Notebook: redesigning a minibinder against thiol-disulfide oxidoreductase DCC

Target, bacterial thiol-disulfide oxidoreductase DCC (possibly one domain of it): MTYFFIYDGKCNLCVSVVQLLETFDKGDIFRYIPMQDEDSLSRLGVTPKDCEQGMILIDADRPERRWQGSDAAEELGNLLPGGSLFVSAYRALPGMKWTGDRVYEQIRDNRYQLFGQRTDIYHSTYPGDCETCNYPT

Starting binder, 78 residues: QSFLDFQDLLIEELKNSGNPNAKKFVEEVEKIVDAIEKKAEEEAEEEEEEEGEERKELTIMGARQFQFVSLVDYAFHN

Backbone model:
Amino acid sequence: MTYFFIYDGKCNLCVSVVQLLETFDKGDIFRYIPMQDEDSLSRLGVTPKDCEQGMILIDADRPERRWQGSDAAEELGNLLPGGSLFVSAYRALPGMKWTGDRVYEQIRDNRYQLFGQRTDIYHSTYPGDCETCNYPT
Amino acid sequence: QSFLDFQDLLIEELKNSGNPNAKKFVEEVEKIVDAIEKKAEEEAEEEEEEEGEERKELTIMGARQFQFVSLVDYAFHN
């Protein structure tokens, strides 16, 4: 069972998150593809424009199952060991989603452009690619 | 455990990024989560011990997931 994690290889914070995942998962669940690897993205039916909307997570066994942005962040939590209980609790609580939506909207509206970019592209030690995929765009 | 361990490392990474706005964002989210958890503890004390404890635990877990999504979304948007 494998998921492709597509990230911006020039984004310092993005790379930091990828590196943390590499340390924890050690390539067990996740394989990582920088958005700058256009050949790999093309085989998955992912355009450069798709990547502008945030991180992308794709189920490698069922590539039609894919998540983007905050949906991908939620699914990431669901995939981490023990994380499904936390995601289920968030979804099950009356008013928690409403409270979370209010807080999330405030956080999103107050987002800050905060990081420098790398001059190089970070390449994961657990790279992902589906050489046999020809997923329609 | 692994979810919470990863979340703790993510929190520290953002705080220690050298970017004061990332640190401020993490701290603002922490305040919101702390308030949610404290309210849940107060409400649990007003209920039967077992039922209140279960609701408290669900609320804390939900607040941690909210924190996780917020921090990951922030990192990948910025």

Structures and binding outcomes alike come from computation; nothing here has been measured.

1. Round 1 makes three replacements in the starting binder: Asn19 to Phe, Gly62 to Asp and Asn78 to Leu. Predicted affinity is much lower, so the baseline stays as it is. In the baseline, loop residue Asn19 and helix 3 residue Gly62 make only marginal contact with the target, while Asn78, at the chain's end, rests on the target's Tyr112. With the replacements, the model no longer settles on a trustworthy placement, so the new contacts cannot be read. One possible reason is that glycine has no side chain, and aspartate needs room that Gly62 did not. The three effects cannot be separated.

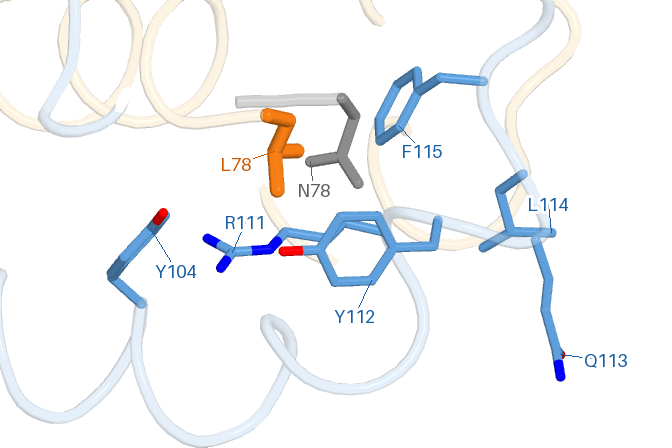
Close-up of Asn78 to Leu, with the old side chain in gray, the new one in orange and target residues Tyr104, Arg111, Tyr112, Gln113, Leu114 and Phe115 in blue. Only one of the repeated predictions is pictured each time, with dashes for its possible hydrogen bonds; a bond that most other predictions lack is treated as absent in the text.

2. Round 2 tries Gly62 to Leu, Arg64 to Ile and Phe66 to Ile, all on helix 3. The set is predicted to weaken binding, and the baseline is kept. Before the change, Gly62 sits at the edge of a patch formed by the target's Phe86, Ala89, Tyr90, Leu93 and Met96. Arg64 lies against the target's Phe86, and Phe66 against its Tyr90, Gly100 and Val103. Afterwards the binder's position is again too uncertain to interpret. Leucine's bulk at position 62 may be part of the trouble, but the round does not isolate it.

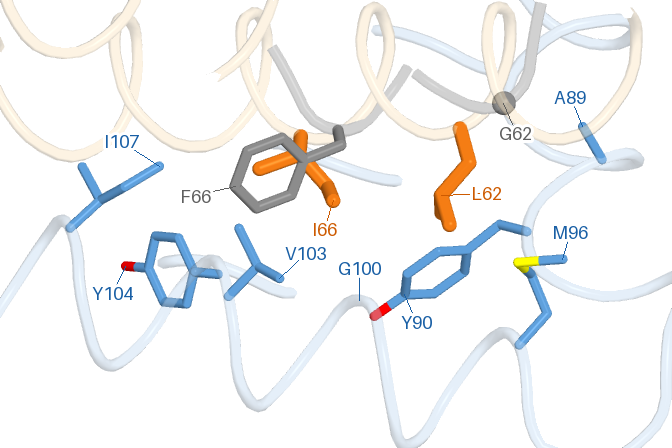
Close-up of Phe66 to Ile and Gly62 to Leu, with target residues Ala89, Tyr90, Met96, Gly100, Val103, Tyr104 and Ile107.

3. Round 3 combines Phe3 to Val, Leu9 to Tyr and Leu14 to Gln, all on helix 1. Computed binding goes down sharply; the baseline does not change. Phe3 originally fills a pocket lined by the target's Gly77, Leu80, Gly83 and Phe86, and its backbone hydrogen-bonds to the backbone of the target's Pro81. Leu9 is only loosely in touch with the target's Leu20 and Phe24, and Leu14 meets its Leu13. The altered binder has no dependable predicted placement. Valine is much smaller than phenylalanine and may fill the pocket poorly, though the other two replacements could also contribute.

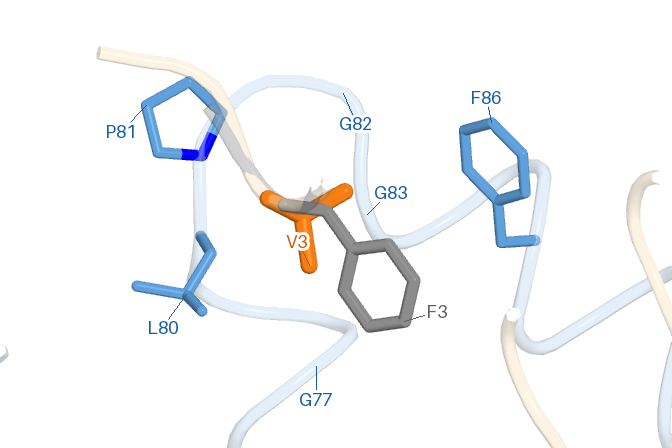
Close-up of Phe3 to Val, with target residues Gly77, Leu80, Pro81, Gly82, Gly83 and Phe86.

4. Round 4 pairs Phe66 to Tyr with His77 to Asn, both on helix 3. Predicted affinity is essentially unchanged, and neither replacement is carried forward. Tyr66 keeps the target's Tyr90 and Gly100, gives up Val103 and picks up Met96. His77 has no lasting contact with the target; Asn77 just grazes its Gln53 and Gly54. Elsewhere, the binder's Val72 gains the target's Met55. Tyrosine retains the aromatic ring of phenylalanine, which plausibly explains why so little changes at position 66.

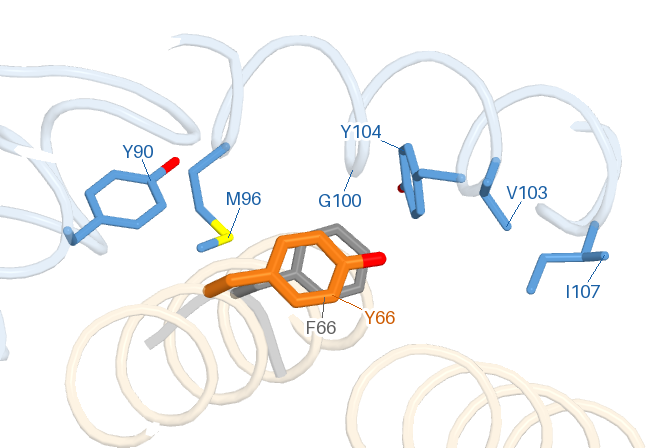
Close-up of Phe66 to Tyr, with target residues Tyr90, Met96, Gly100, Val103, Tyr104 and Ile107.

5. Round 5 places tryptophan at two positions, Phe3 to Trp on helix 1 and Phe25 to Trp on helix 2. The pair is predicted to weaken binding, and the baseline stands. Trp3 touches the same target residues as Phe3 did and keeps the backbone hydrogen bond to Pro81; Trp25 still lies on the target's Ile107. Away from these sites, the binder's Val72 gains the target's Met55 while Phe68 loses its Leu80. The contact list hardly accounts for the drop. Tryptophan's extra bulk may fit less comfortably, but which site matters remains open.

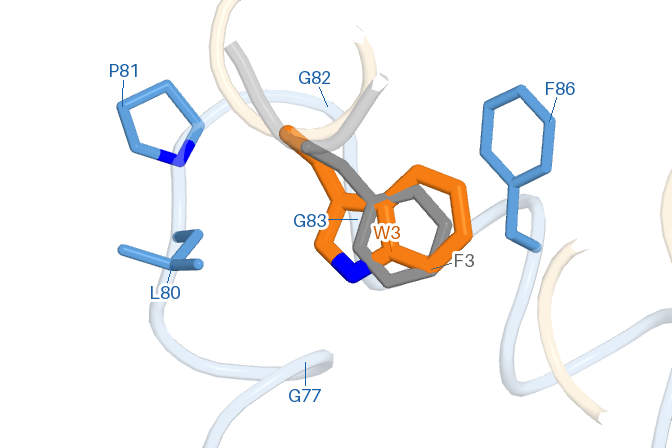
Close-up of Phe3 to Trp, with target residues Gly77, Leu80, Pro81, Gly82, Gly83 and Phe86.

6. Round 6 makes a single replacement, Gln65 to Phe, on helix 3. Predicted affinity is higher, and Phe65 joins the baseline. Gln65 already lies over the target's Phe86, Val87 and Tyr90; Phe65 keeps all three and extends to Glu74 and Gly77. The binder's Phe76 also gains the target's Val18, while Ser2 loses its Pro81. A likely reason is that a large nonpolar aromatic ring suits this largely hydrophobic surface better than glutamine's polar amide.

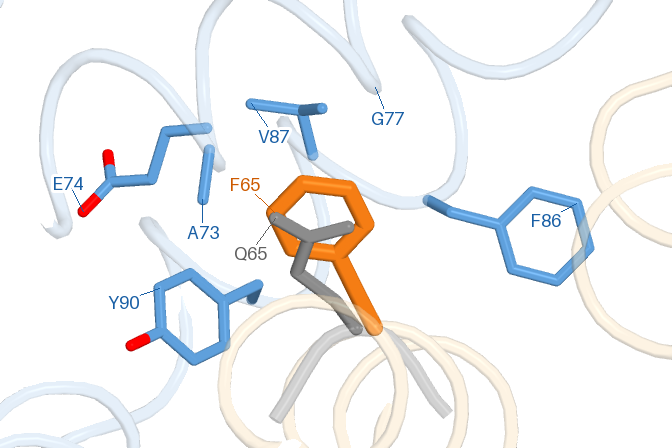
Close-up of Gln65 to Phe, with target residues Ala73, Glu74, Gly77, Phe86, Val87 and Tyr90.

7. Round 7 tests Phe6 to Leu alone, on helix 1. Computed binding goes down by a large margin, so Phe6 stays. In the baseline it sits among the target's Leu20, Leu21, Phe24 and Leu80. Leu6 holds on to three of these but loses Leu21. The loss spreads along the helix: the binder's Phe3 no longer reaches the target's Gly77 or Leu80, and Leu10 no longer reaches its Val17. Leucine is smaller than phenylalanine and probably leaves this greasy site less well filled.

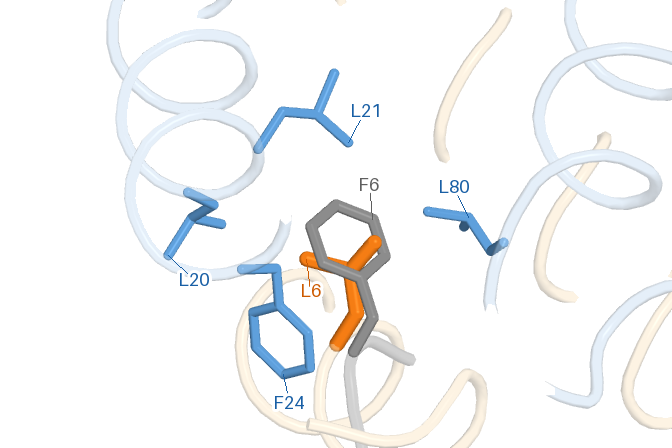
Close-up of Phe6 to Leu, with target residues Leu20, Leu21, Phe24 and Leu80.

8. Round 8 is also a single replacement, Phe3 to Ala. It is predicted to weaken binding greatly, and the baseline keeps Phe3. Ala3 retains the backbone hydrogen bond to the target's Pro81 and some contact with its Leu80, but Gly77, Gly83 and Phe86 are lost. Small gains appear elsewhere: the binder's Asn21 hydrogen-bonds to the target's Gln113, and Met61 reaches its Ala89. Phe25, however, loses the target's Val103. Alanine's tiny side chain most likely leaves the pocket largely empty, something the surviving backbone bond does not offset.

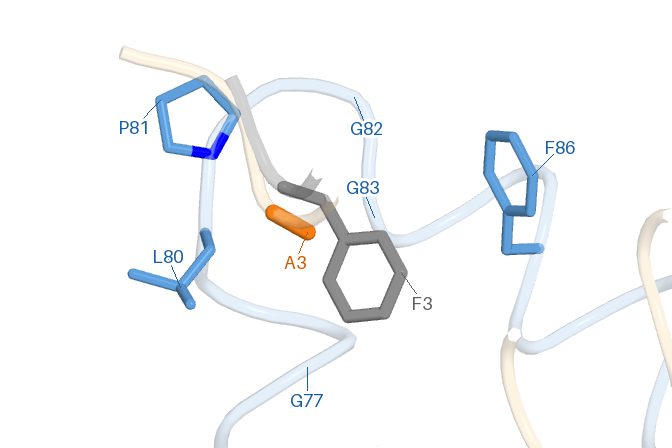
Close-up of Phe3 to Ala, with target residues Gly77, Leu80, Pro81, Gly82, Gly83 and Phe86.

9. Round 9 changes Phe25 to Ile on helix 2. Computed binding stays about level, and the baseline retains Phe25. The phenylalanine lies against the target's Val103 and Ile107; isoleucine keeps only Ile107. Meanwhile the binder's Phe76 gains the target's Tyr7. Both side chains are hydrophobic, which may be all this spot requires.

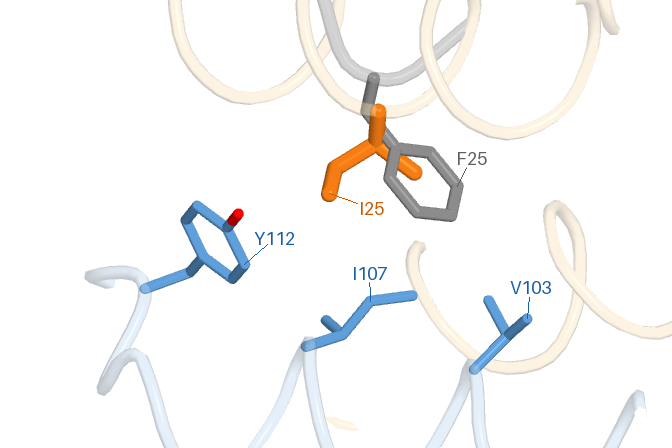
Close-up of Phe25 to Ile, with target residues Val103, Ile107 and Tyr112.

10. Round 10 alters three helix 3 positions together: Phe66 to Leu, Val69 to Thr and Ser70 to Leu. Predicted affinity is higher, and all three enter the baseline. Leu66 keeps the target's Tyr90, Met96 and Gly100 but gives up Thr99 and Val103. Thr69 has only a light touch on the target's Ala73 and Tyr90, where Val69 rested firmly on Ala73. Leu70 now meets the target's Val103 and Tyr104, whereas Ser70 was only marginally involved. The binder's Ile32 gains Val103 as Phe25 loses it. Leu70's added hydrophobic contact is a plausible source of the gain, but the round cannot assign credit.

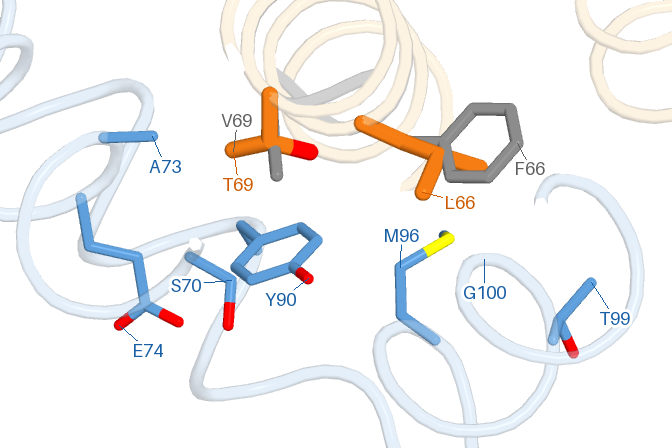
Close-up of Phe66 to Leu and Val69 to Thr, with target residues Ser70, Ala73, Glu74, Tyr90, Met96, Thr99 and Gly100.

11. Round 11 joins Leu14 to Ile on helix 1 with Ala75 to Lys on helix 3. Predicted affinity is lower, and the baseline is unchanged. Ile14 still sits against the target's Leu13, as Leu14 did. Ala75 also touches Leu13, but Lys75 turns up against the target's Gln53 instead. Other contacts shift both ways: the binder's Asp5 and Leu9 gain the target's Phe24, and Asn19 hydrogen-bonds to the backbone of its Leu114, while Asn19 loses Phe115, Asn21 loses Tyr112 and Phe76 loses Phe5. Lysine's charge may suit the spot beside Leu13 poorly, though the pairing leaves this unproven.

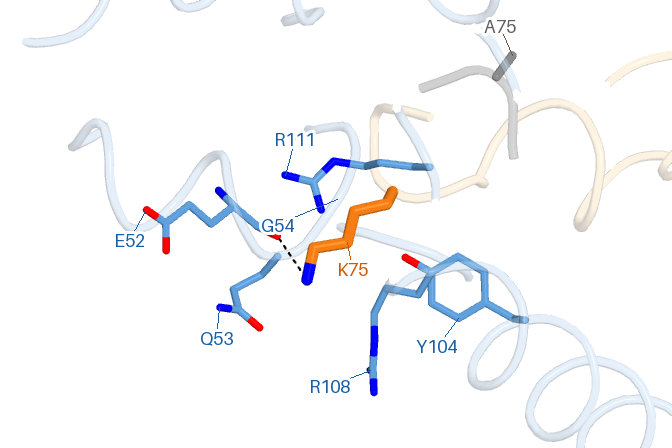
Close-up of Ala75 to Lys, with the old binder laid onto the new pose and target residues Glu52, Gln53, Gly54, Tyr104, Arg108 and Arg111.

12. Round 12 combines Glu28 to Leu and Ile32 to Phe on helix 2 with Phe65 to Trp on helix 3. The trio is predicted to weaken binding severely, and none of it is kept. Trp65 preserves every target contact of Phe65 and adds Asn78; Phe32 stays on the target's Val103, but Leu28 loses the Ile107 contact that Glu28 had. The binder's Leu66 and Phe76 lose the target's Met96 and Val18, while Met61, Thr69 and His77 each gain a neighbor. These modest shifts do not explain so large a fall.

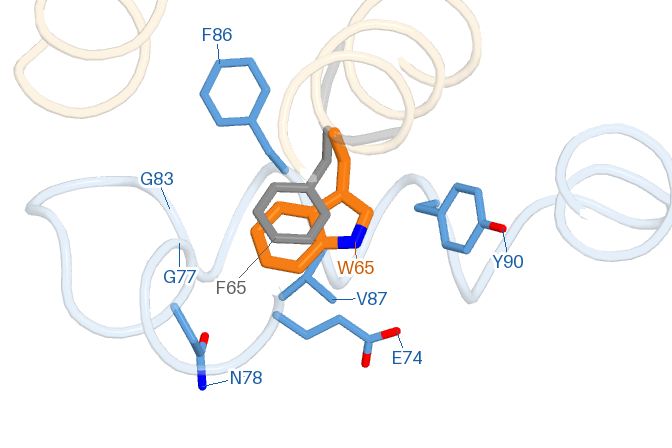
Close-up of Phe65 to Trp, with target residues Glu74, Gly77, Asn78, Gly83, Phe86, Val87 and Tyr90.

13. Round 13 exchanges Asn19 for Asp in a loop and Asp73 for Asn on helix 3. Computed binding is practically the same, and the baseline keeps both original residues. Asp19 remains on the target's Phe115. Asp73 contacts the target's Ser70, whereas Asn73 contacts its Tyr104. Three of the binder's leucine and isoleucine contacts disappear: Leu14 with the target's Leu13, Ile32 with its Val103 and Leu70 with its Tyr104. One replacement adds a negative charge and the other removes one, so any charge effects may partly cancel.

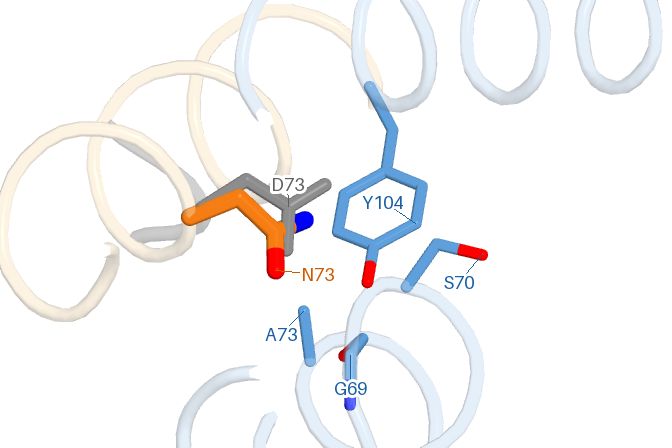
Close-up of Asp73 to Asn, with target residues Gly69, Ser70, Ala73 and Tyr104.

14. Round 14 sets Leu58 to Asn beside Leu70 to Phe, both on helix 3. Predicted affinity is much lower, and the baseline retains both leucines. Leu58 lies firmly on the target's Ala89 and Leu93; Asn58 only skims them. Phe70 keeps the target's Tyr104 but exchanges Val103 for Gly100, and the binder's Asn21 loses Tyr112. Polar asparagine is probably a poor match for the nonpolar surface under position 58, although Phe70 may share the blame.

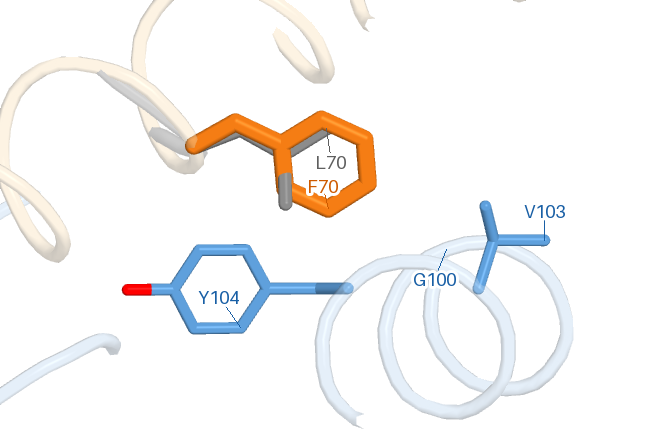
Close-up of Leu70 to Phe, with target residues Gly100, Val103 and Tyr104.

15. Round 15 introduces two aromatic residues, Ser2 to Phe on helix 1 and His77 to Tyr near the end of helix 3. Computed binding goes down heavily, and the baseline is left alone. Phe2 keeps the target's Phe24 and Pro81 and adds Leu80. Tyr77 keeps Gln53 and adds Gly54, Tyr104, Arg108 and Arg111. Against these gains, the binder's Phe3 loses the target's Leu80, Leu10 its Val17 and Asn21 its Tyr112. The contact changes give no clear reason for the size of the drop, a reminder that more contacts need not mean stronger predicted binding.

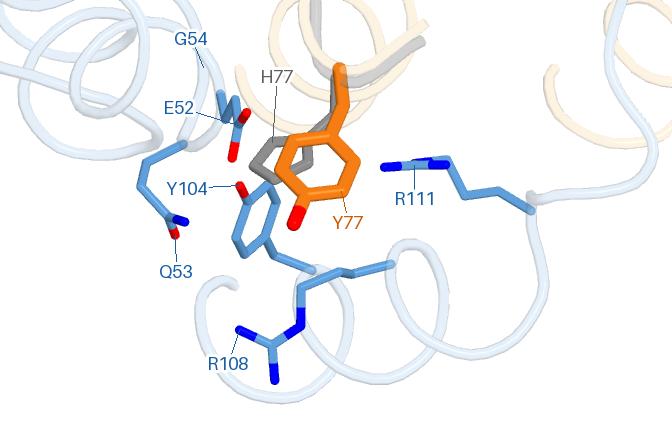
Close-up of His77 to Tyr, with target residues Glu52, Gln53, Gly54, Tyr104, Arg108 and Arg111.

16. Round 16 brings Glu37 to Ile on helix 2 together with Asp73 to Asn on helix 3. The pair is predicted to strengthen binding, and both replacements enter the baseline. Position 37 has no lasting target contact before or after. At position 73, contact moves from the target's Ser70 to its Tyr104. The binder's His77 gains the target's Ile107 and Arg108, while Leu10, Leu14 and Asn21 lose Val17, Leu13 and Tyr112. These mixed changes do not settle the cause, and the credit belongs to the pair.

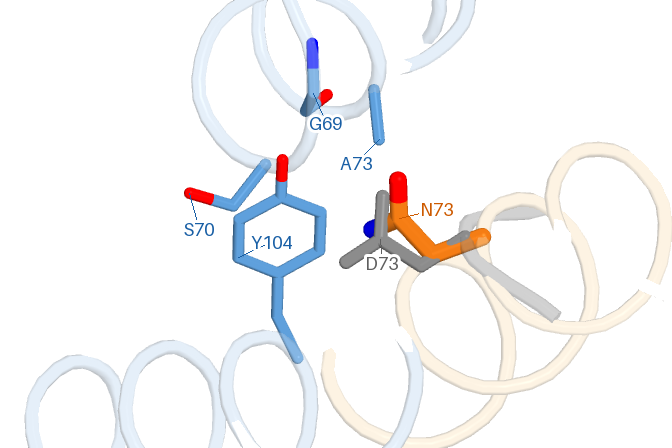
Close-up of Asp73 to Asn, with target residues Gly69, Ser70, Ala73 and Tyr104.

17. Round 17 replaces Thr59 with Val on helix 3. Predicted affinity barely moves, and Thr59 stays in the baseline. The threonine only brushes the target's Leu93 and Met96, while Val59 settles onto Leu93. Valine is more hydrophobic, but at this spot the added contact seems to be worth little.

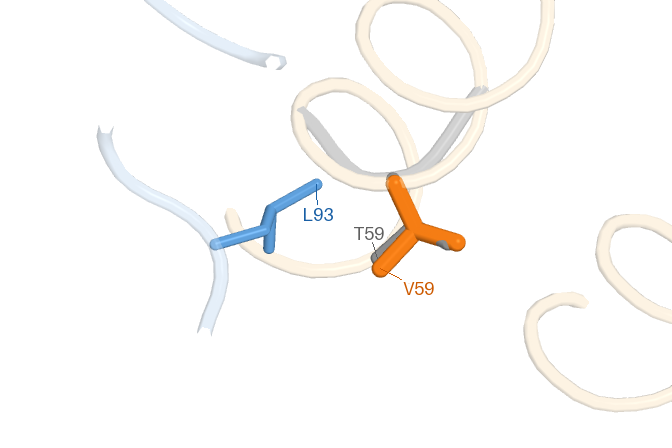
Close-up of Thr59 to Val, with target residue Leu93.

The best design is therefore the baseline set in round 16. It carries Glu37 to Ile, Gln65 to Phe, Phe66 to Leu, Val69 to Thr, Ser70 to Leu and Asp73 to Asn, and its predicted affinity is far higher than the starting binder's.

Final binder: QSFLDFQDLLIEELKNSGNPNAKKFVEEVEKIVDAIIKKAEEEAEEEEEEEGEERKELTIMGARFLQFTLLVNYAFHN

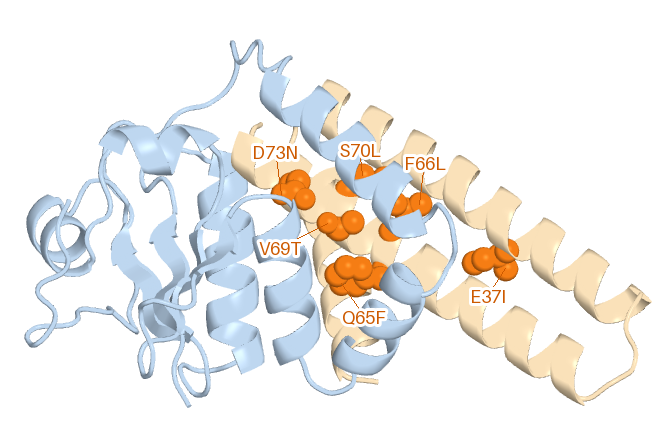
The whole final complex, with the target in pale blue, the binder in pale orange and the side chains that differ from the start as orange spheres.

What this target wants from a binder

The predictions favor a binder that lays hydrophobic side chains from helices 1 and 3 across the target's greasy surface. On helix 1, Phe3 and Phe6 carry much of the interface. Phe3 sits by the target's Leu80, Gly83 and Phe86, and cutting it to alanine is costly even with its backbone hydrogen bond intact. Valine and tryptophan also fare worse there, though only in combination with other changes. Phe6 belongs among the target's Leu20, Leu21, Phe24 and Leu80, where even leucine falls well short.

On helix 3, phenylalanine at position 65 is the clearest single gain, covering the target's Phe86, Val87 and Tyr90. Leucines at 58 and 70 appear useful, but the evidence comes from combined replacements. Position 66 looks more tolerant: tyrosine appears in a neutral pair and leucine in a favorable trio, although isoleucine appears in an unfavorable one. Position 25 needs only a hydrophobic residue as far as phenylalanine and isoleucine show, and position 59 is indifferent to threonine or valine. Asparagine at 73 is neutral in one pair and part of a gain in another, so its own value is uncertain.

The predictions advise against shrinking Phe3 or Phe6. With less certainty, they also caution against filling the space at Gly62, putting a polar residue at 58 or a charged one at 75, and adding aromatic bulk simply to collect contacts.